The target is an acylphosphatase from Rhodospirillales.

Target sequence: MKATHLIITGRVQGVGFRDWLAGEAHRLGLAGWVRNIGHDQVEALIAGETSAVEECLRTCRRGPPLASVKSITDANAQPPAEAGFHKLASRPHA

Starting nanobody (VHH), numbered sequentially along the chain: AVQLQASGGGFVQPGGSLRLSCAASGFFFSLRAMGWFRQAPGKEREFVSAIDSIEGRTYYADSVKGRFTISRDNSKNTVYLQMNSLRAEDTATYYCARLRNLFYPPTPNPSSYNVWGQGTQVTVSS

Backbone model:
Amino acid sequence: MKATHLIITGRVQGVGFRDWLAGEAHRLGLAGWVRNIGHDQVEALIAGETSAVEECLRTCRRGPPLASVKSITDANAQPPAEAGFHKLASRPHA
Amino acid sequence: AVQLQASGGGFVQPGGSLRLSCAASGFFFSLRAMGWFRQAPGKEREFVSAIDSIEGRTYYADSVKGRFTISRDNSKNTVYLQMNSLRAEDTATYYCARLRNLFYPPTPNPSSYNVWGQGTQVTVSS
């Protein structure tokens, strides 16, 4: 079980990014969550088999068709408390 | 835990060669640009070389071009620095570093790197 916290920056809101990531997470068997931060970031936690997490990161580089990902930062994280993959409410950037 | 462990330093005569290794663990090595920096006593840490994650493009400080070769082996989570034609001014502690952003090209600026190895000593003297 590998858990990774992500900050994805760019033209990533209003382009279906959260729904797209939820679809990728279901396809890859990943748990976690995704939410918008501010106006140009998506925050996510993705957790599962190491190879599935890596594949998800590779697809996040492109994102959905209308997205323009400028950067992705990651950090090791604790596994999510809940099973499944959830879309969370937006929040201000910390 | 995210770790970088540099090794392969040592004592060598001018004109000699060394090969440094940096073993990475705790992160997705194949998705990260990696760099080598060095610091001699009384000097600031300076850029030596870097290799990106996408096309494996290599970058070198002018002072080491033609003498040093950076490479990576993603199957072993390891970056290497082959150092040939060593000179006294190459004496330093050599540090490997991981670029902060995934998929991004490396830069010579140390602040762009967010994980650092403990370093390995290279001493070039007669």
């Amino acid at each position: 079980m590998k858990a990774t916290h992500l900050i994805i920056t760019g033209r990533v809101q209003g382009v279906g990014f959260r729904d797209w990531l939820a679809g990728e997470a279901h396809r890859l068997g990943l748990a976690g969550w995704v939410r918008n931060i501010g106006h140009d970031q998506v925050e996510a936690l993705i957790a599962g088999e190491t190879s599935a997490v890596e594949e998800c990161l590779r697809t996040c580089r492109r994102g959905p068709p209308l997205a323009s990902v400028k950067s992705i930062t990651d950090a090791n994280a604790q596994p999510p408390a809940e099973a499944g993959f959830h879309k969370l409410a937006s929040r201000p950037h910390a | 835990a995210v770790q970088l462990q540099a090794s392969g330093g040592g004592f060598v005569q001018p004109g000699g060669s060394l090969r440094l290794s940096c073993a990475a663990s705790g992160f997705f090595f194949s998705l990260r640009a990696m760099g080598w920096f060095r610091q001699a006593p009384g000097k600031e840490r300076e850029f030596v070389s870097a290799i990106d994650s996408i096309e494996g493009r290599t970058y070198y400080a002018d002072s080491v071009k033609g003498r040093f070769t950076i490479s990576r082996d993603n199957s072993k989570n390891t970056v290497y620095l082959q150092m040939n034609s060593l000179r006294a001014e190459d004496t330093a502690t050599y540090y490997c570093a991981r670029l902060r952003n995934l998929f991004y090209p490396p830069t010579p600026n140390p602040s762009s790197y967010n994980v650092w190895g403990q370093g390995t000593q290279v001493t070039v003297s007669s």

All structures here, and all verdicts on whether binding rises, falls or holds, are computed rather than measured.

## Trial 1: position 101

The binder's N101, in CDR3, only grazes target residues S71, I72 and T73. What does N to R at position 101 do?

Predicted affinity is higher, and this variant becomes the parent, the design on which further substitutions are made. R101 lies against target S71 and hydrogen-bonds to it and to the backbone of K70. The longer side chain probably reaches this strand more readily in this setting.

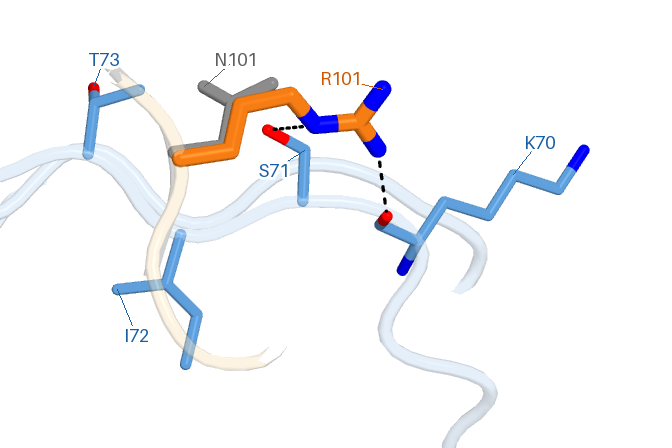
N to R at binder position 101, with the old side chain in gray, the new one in orange, and target K70, S71, I72 and T73 in blue. Dashes in these pictures mark polar contacts in a single prediction; the text follows the consensus of the predictions, so the two can differ.

## Trial 2: positions 26 and 31

In the binder's CDR1, G26 brushes target K2 and N76, while L31 rests on the target's helical residues L57 and R58. What follows from G to H at position 26 together with L to D at position 31?

Predicted affinity is far lower, so the parent stays. No reliable bound arrangement emerges. Placing a charge against hydrophobic target L57 may be costly, but the effects of the two substitutions cannot be separated.

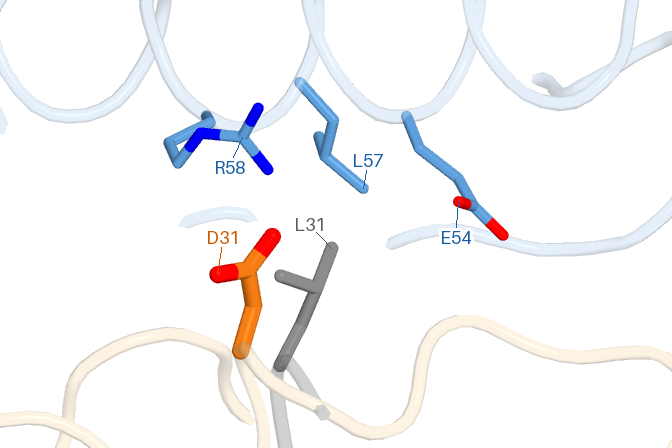
L to D at binder position 31, with target E54, L57 and R58.

## Trial 3: position 30

S30, in CDR1, hydrogen-bonds to target E54 and R58. How does S to G at position 30 fare?

Expected binding is about the same, and the parent keeps S30. Glycine makes only faint contact with target R58. The serine's hydrogen bonds may add little because water can satisfy the same groups.

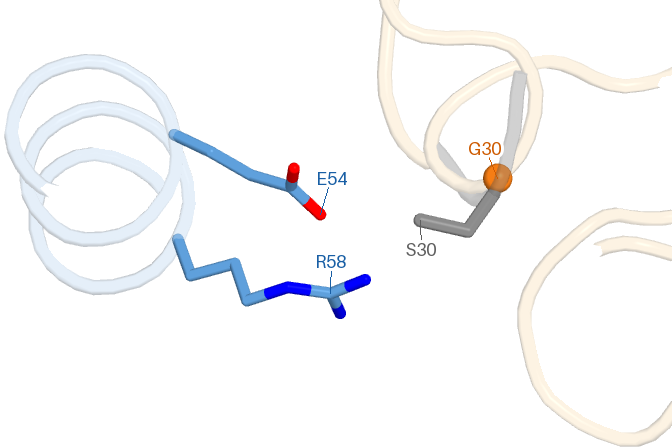
S to G at binder position 30, with target E54 and R58.

## Trial 4: position 103

The ring of CDR3's F103 sits against target L57, R58, R61 and I72. What is the effect of F to L at position 103?

Predicted affinity is essentially unchanged, and the substitution is not carried forward. L103 contacts target R58 and R61 and makes a backbone hydrogen bond to R61, while binder I54 loses its contact with R61. A smaller hydrophobic side chain appears to be enough here.

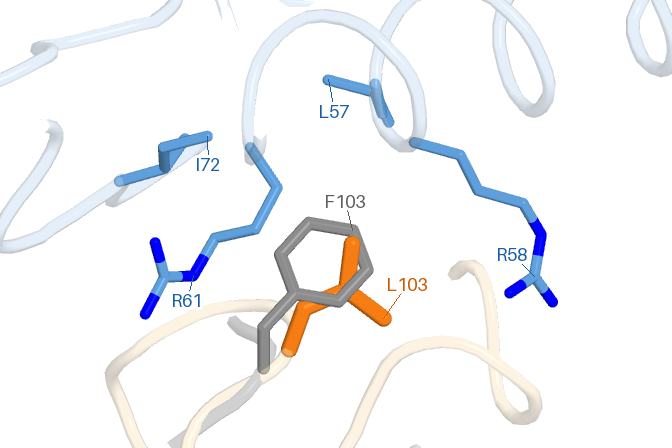
F to L at binder position 103, with target L57, R58, R61 and I72.

## Trial 5: position 31

Binder L31 leans on L57 and R58 of the target helix. What happens with L to W at position 31?

The variant is expected to be a far weaker binder and is set aside. It cannot be placed on the target with confidence. Tryptophan is still hydrophobic, so the likely problem is that its large ring does not fit against the helix.

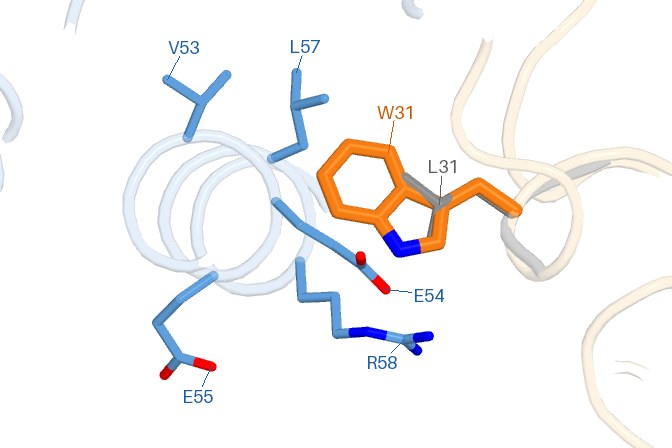
L to W at binder position 31, overlaid on the parent's pose, with target V53, E54, E55, L57 and R58.

## Trial 6: positions 31 and 102

Binder L31 touches target L57 and R58. L102, in CDR3, touches target I72 and D74 and shares a backbone-to-backbone hydrogen bond with I72. What comes of L to V at position 31 plus L to G at position 102?

The pair gives far lower predicted affinity, and both leucines stay. The modelled complex is too uncertain to show contacts. Each substitution removes hydrophobic surface, and glycine may also loosen the loop, so either or both could be responsible.

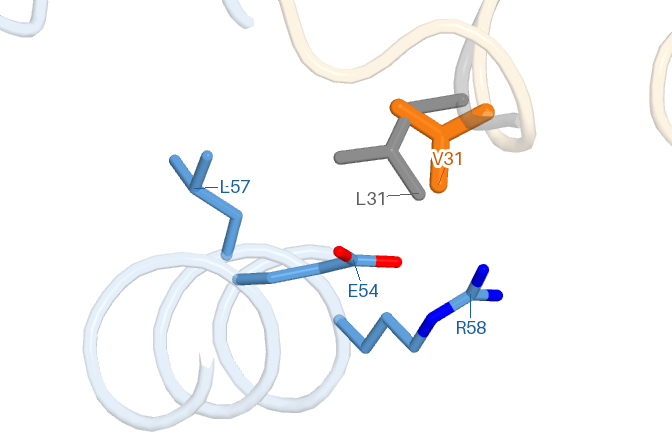
L to V at binder position 31, overlaid on the parent's pose, with target E54, L57 and R58.

## Trial 7: position 102

Binder L102 meets target I72 and D74, and its backbone pairs with that of I72. How does L to P at position 102 compare?

A far weaker binder is predicted, with no dependable pose, and the parent is retained. Proline lacks an amide hydrogen and restricts backbone geometry, which probably disrupts pairing with the target strand.

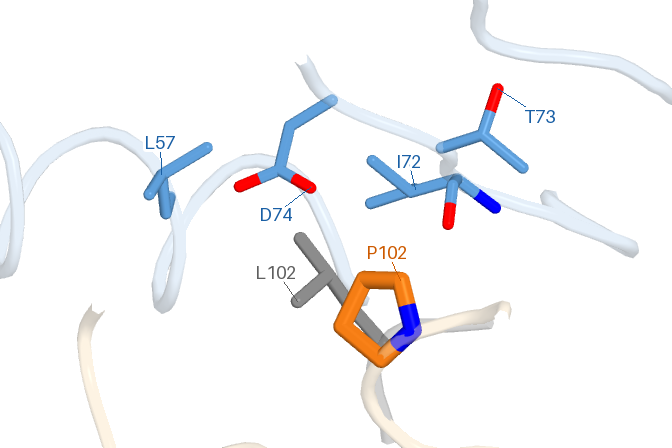
L to P at binder position 102, overlaid on the parent's pose, with target L57, I72, T73 and D74.

## Trial 8: positions 28 and 31

In CDR1, F28 nestles among target K2, T50, V53, E54 and L57, and L31 lies on target L57 and R58. What results from F to H at position 28 with L to Y at position 31?

Predicted affinity is much lower, and neither substitution is kept. No convincing binding mode is found. Histidine may be too polar for its site, or tyrosine too bulky, but this trial isolates neither.

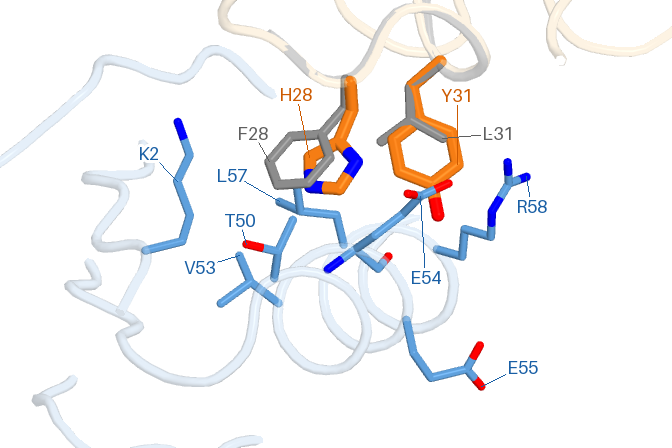
F to H at binder position 28 and L to Y at 31, overlaid on the parent's pose, with target K2, T50, V53, E54, E55, L57 and R58.

## Trial 9: position 28

Binder F28 covers target V53 and L57, along with K2, T50 and E54. What about F to K at position 28 alone?

This variant is expected to bind far more weakly, so F28 remains. Its position on the target is unresolved. A flexible, charged side chain is probably a poor replacement for a flat ring on this partly nonpolar patch, even with target E54 nearby.

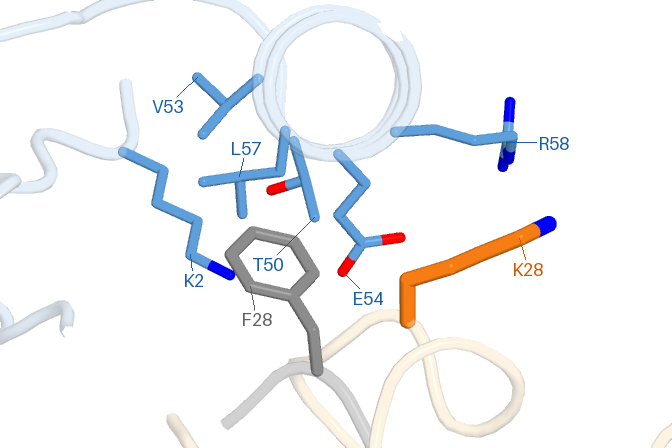
F to K at binder position 28, with target K2, T50, V53, E54, L57 and R58.

## Trial 10: position 54

The binder's I54, in CDR2, rests against target R61. Does I to G at position 54 change anything?

Predicted affinity holds roughly level, and the parent stays as it is. G54 has no consistent contact with the target, which suggests that the isoleucine's contact contributes little.

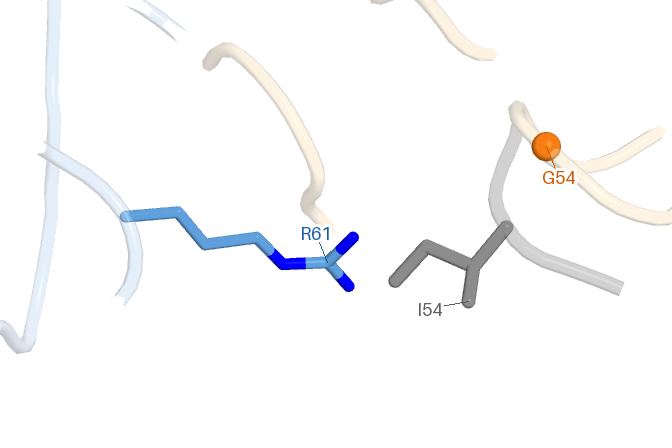
I to G at binder position 54, with target R61.

## Trial 11: position 32

R32, in CDR1, forms a salt bridge with target D74. Where does R to Y at position 32 lead?

The result is a weaker predicted binder, which is not kept. Y32 hydrogen-bonds to target D74, and binder R101 loses its hydrogen bond to target S71. A neutral hydroxyl probably cannot replace a positive charge opposite the aspartate.

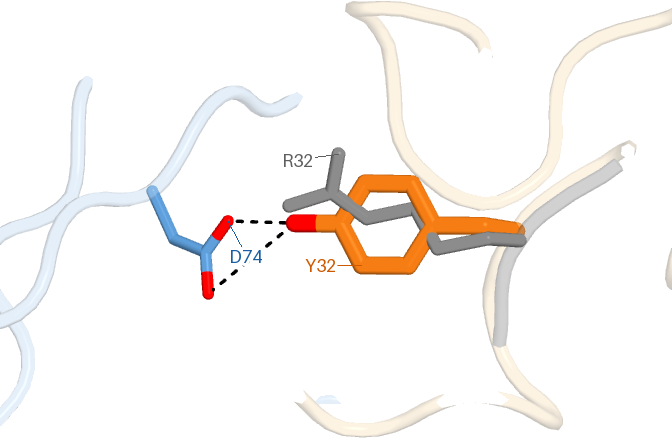
R to Y at binder position 32, with target D74.

## Trial 12: position 28

Binder F28 spans target K2, T50, V53, E54 and L57. How does the design respond to F to L at position 28?

Predicted affinity is far lower, and the parent keeps its phenylalanine. L28 reaches only target K2 and E54, and the hydrogen bonds from binder S30 to target E54 and from binder R101 to target S71 disappear. Hydrophobicity alone seems insufficient: the broad ring is probably needed to cover the helix and seat the loop.

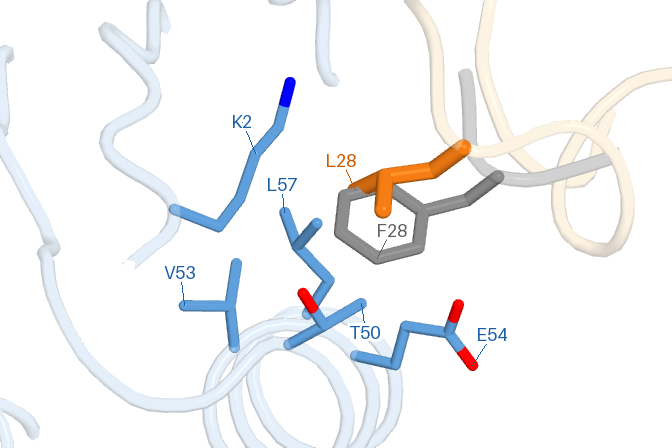
F to L at binder position 28, with target K2, T50, V53, E54 and L57.

## Trial 13: position 101

Binder R101 lies along target S71, with hydrogen bonds to it and to the K70 backbone. What does R to G at position 101 bring?

Weaker binding is expected, so the parent is unchanged. G101 only skims target I72, although binder Y104 now settles against target S71. Without a side chain, this position likely has less grip on the strand and leaves the loop more flexible.

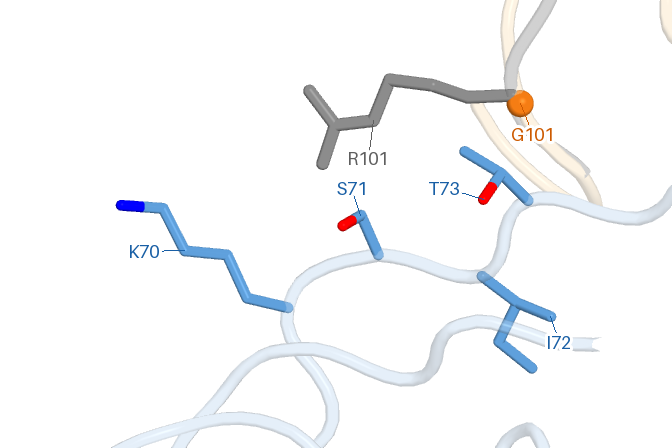
R to G at binder position 101, with target K70, S71, I72 and T73.

## Trial 14: position 104

In the parent, Y104 of CDR3 makes only glancing contact with target K70. What is the outcome of Y to D at position 104?

The variant is expected to be a stronger binder and becomes the parent. D104 likewise only grazes target K70, and binder R101 loses its hydrogen bond to target S71, so the contacts do not explain the gain. Longer-range attraction to the lysine is possible, but no salt bridge appears.

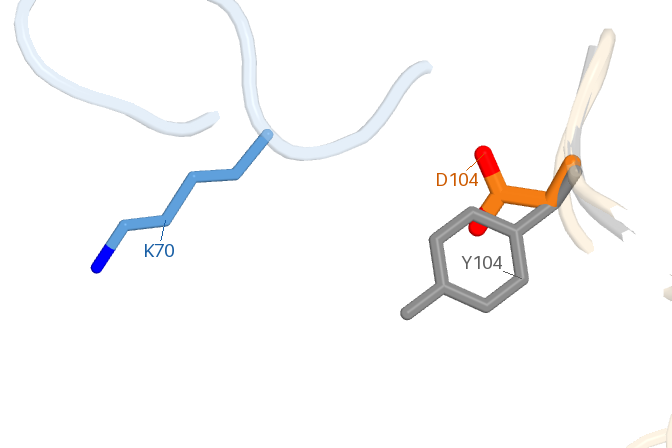
Y to D at binder position 104, with target K70.

## Trial 15: positions 32 and 101

Binder R32 has its salt bridge to target D74, and binder R101 now simply rests on target S71. What happens when R to K at position 32 is combined with R to N at position 101?

Predicted affinity is far higher, and both substitutions enter the parent. K32 keeps the salt bridge, while N101, the starting residue, now lies against target I72 and hydrogen-bonds to T73. The smaller side chains may fit this strand better together. Neither can take sole credit, and the contrast with trial 1 suggests that the preference at 101 may depend on its neighbors.

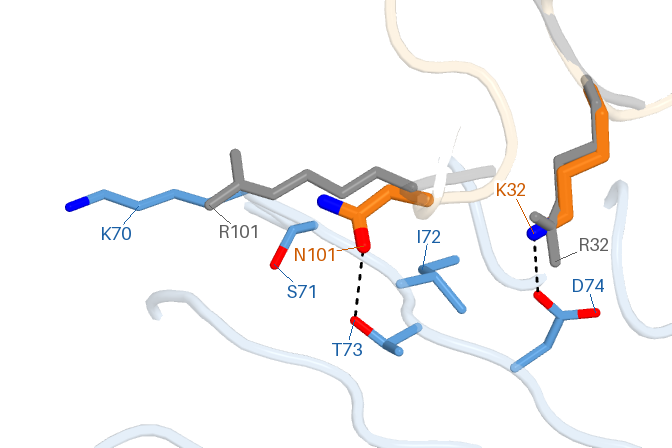
R to K at binder position 32 and R to N at 101, with target K70, S71, I72, T73 and D74.

## Trial 16: position 103

Binder F103 bridges L57, R58 and R61 of the target helix and I72 of the strand. How does F to E at position 103 turn out?

Computed affinity is much lower, and F103 stays. E103 touches only target R61 and K70, and binder N101 loses contact with target I72. Despite the positive charges nearby, this site appears to favor a nonpolar side chain, which fits its earlier tolerance of leucine.

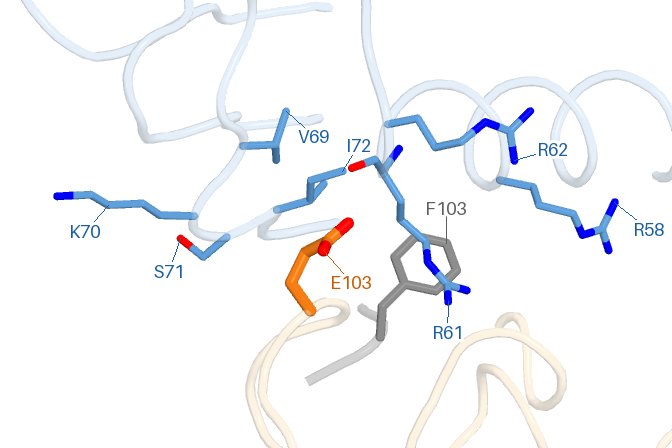
F to E at binder position 103, with target R58, R61, R62, V69, K70, S71 and I72.

## Trial 17: position 102

Binder L102 now contacts target L57, I72 and D74, and still pairs with the I72 backbone. What difference does L to I at position 102 make?

Isoleucine gives lower predicted affinity, so leucine is retained. I102 preserves the backbone hydrogen bond and the contacts with target L57 and I72, but not the one with D74. Branching closer to the backbone probably makes it a poorer fit.

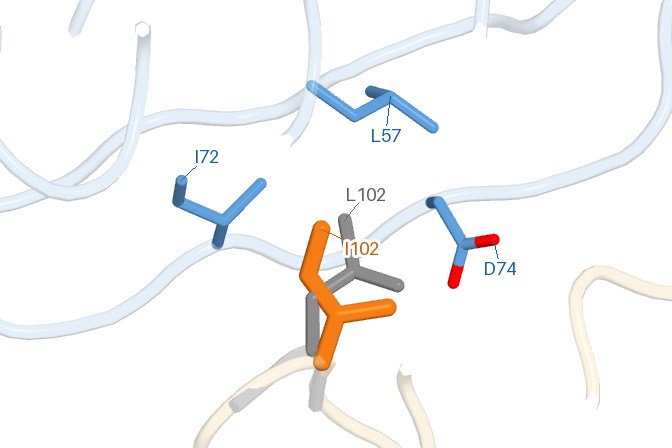
L to I at binder position 102, with target L57, I72 and D74.

## Trial 18: position 101

Binder N101 sits against target I72 and hydrogen-bonds to T73. What follows from N to Q at position 101?

A weaker binder is expected, and the parent keeps N101. Q101 still touches target I72 but lacks the hydrogen bond to T73. The extra methylene likely moves the amide out of position.

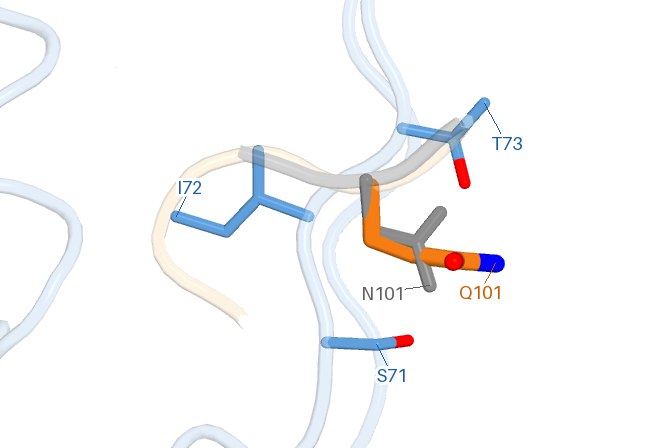
N to Q at binder position 101, with target S71, I72 and T73.

## What this target wants

The best design overall is the parent from trial 15. It differs from the start by R to K at position 32 and Y to D at position 104, and its predicted affinity is far higher.

Final sequence: AVQLQASGGGFVQPGGSLRLSCAASGFFFSLKAMGWFRQAPGKEREFVSAIDSIEGRTYYADSVKGRFTISRDNSKNTVYLQMNSLRAEDTATYYCARLRNLFDPPTPNPSSYNVWGQGTQVTVSS

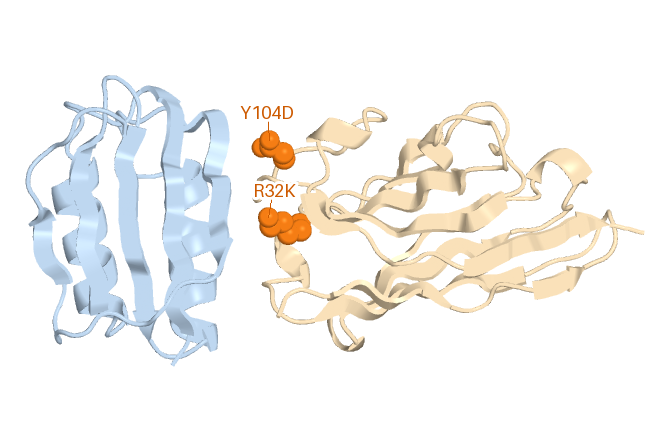
The whole final complex, with the target in pale blue, the binder in pale orange and the side chains that differ from the start as orange spheres.

The predictions favor a binder that lays hydrophobic side chains on the target helix around L57 and pairs with the strand at I72. On the binder, this means phenylalanine at 28, leucine at 31 and a nonpolar residue at 103, where phenylalanine and leucine perform alike. Position 102 does best with leucine, its backbone hydrogen-bonded to target I72.

Around this core, the predictions favor a positive charge at binder position 32, facing target D74. The best combination tried is K32 with N101, whose amide lies by target T73. Aspartate is preferred to tyrosine at binder position 104 for uncertain reasons, while binder S30 and I54 can each lose their side chain with little predicted effect.

The predictions argue against lysine or leucine at binder position 28, tryptophan at 31, tyrosine at 32, glycine or glutamine at 101, proline or isoleucine at 102, and glutamate at 103. Although charged target residues surround the hydrophobic core, none of the charges tried within it improves predicted binding.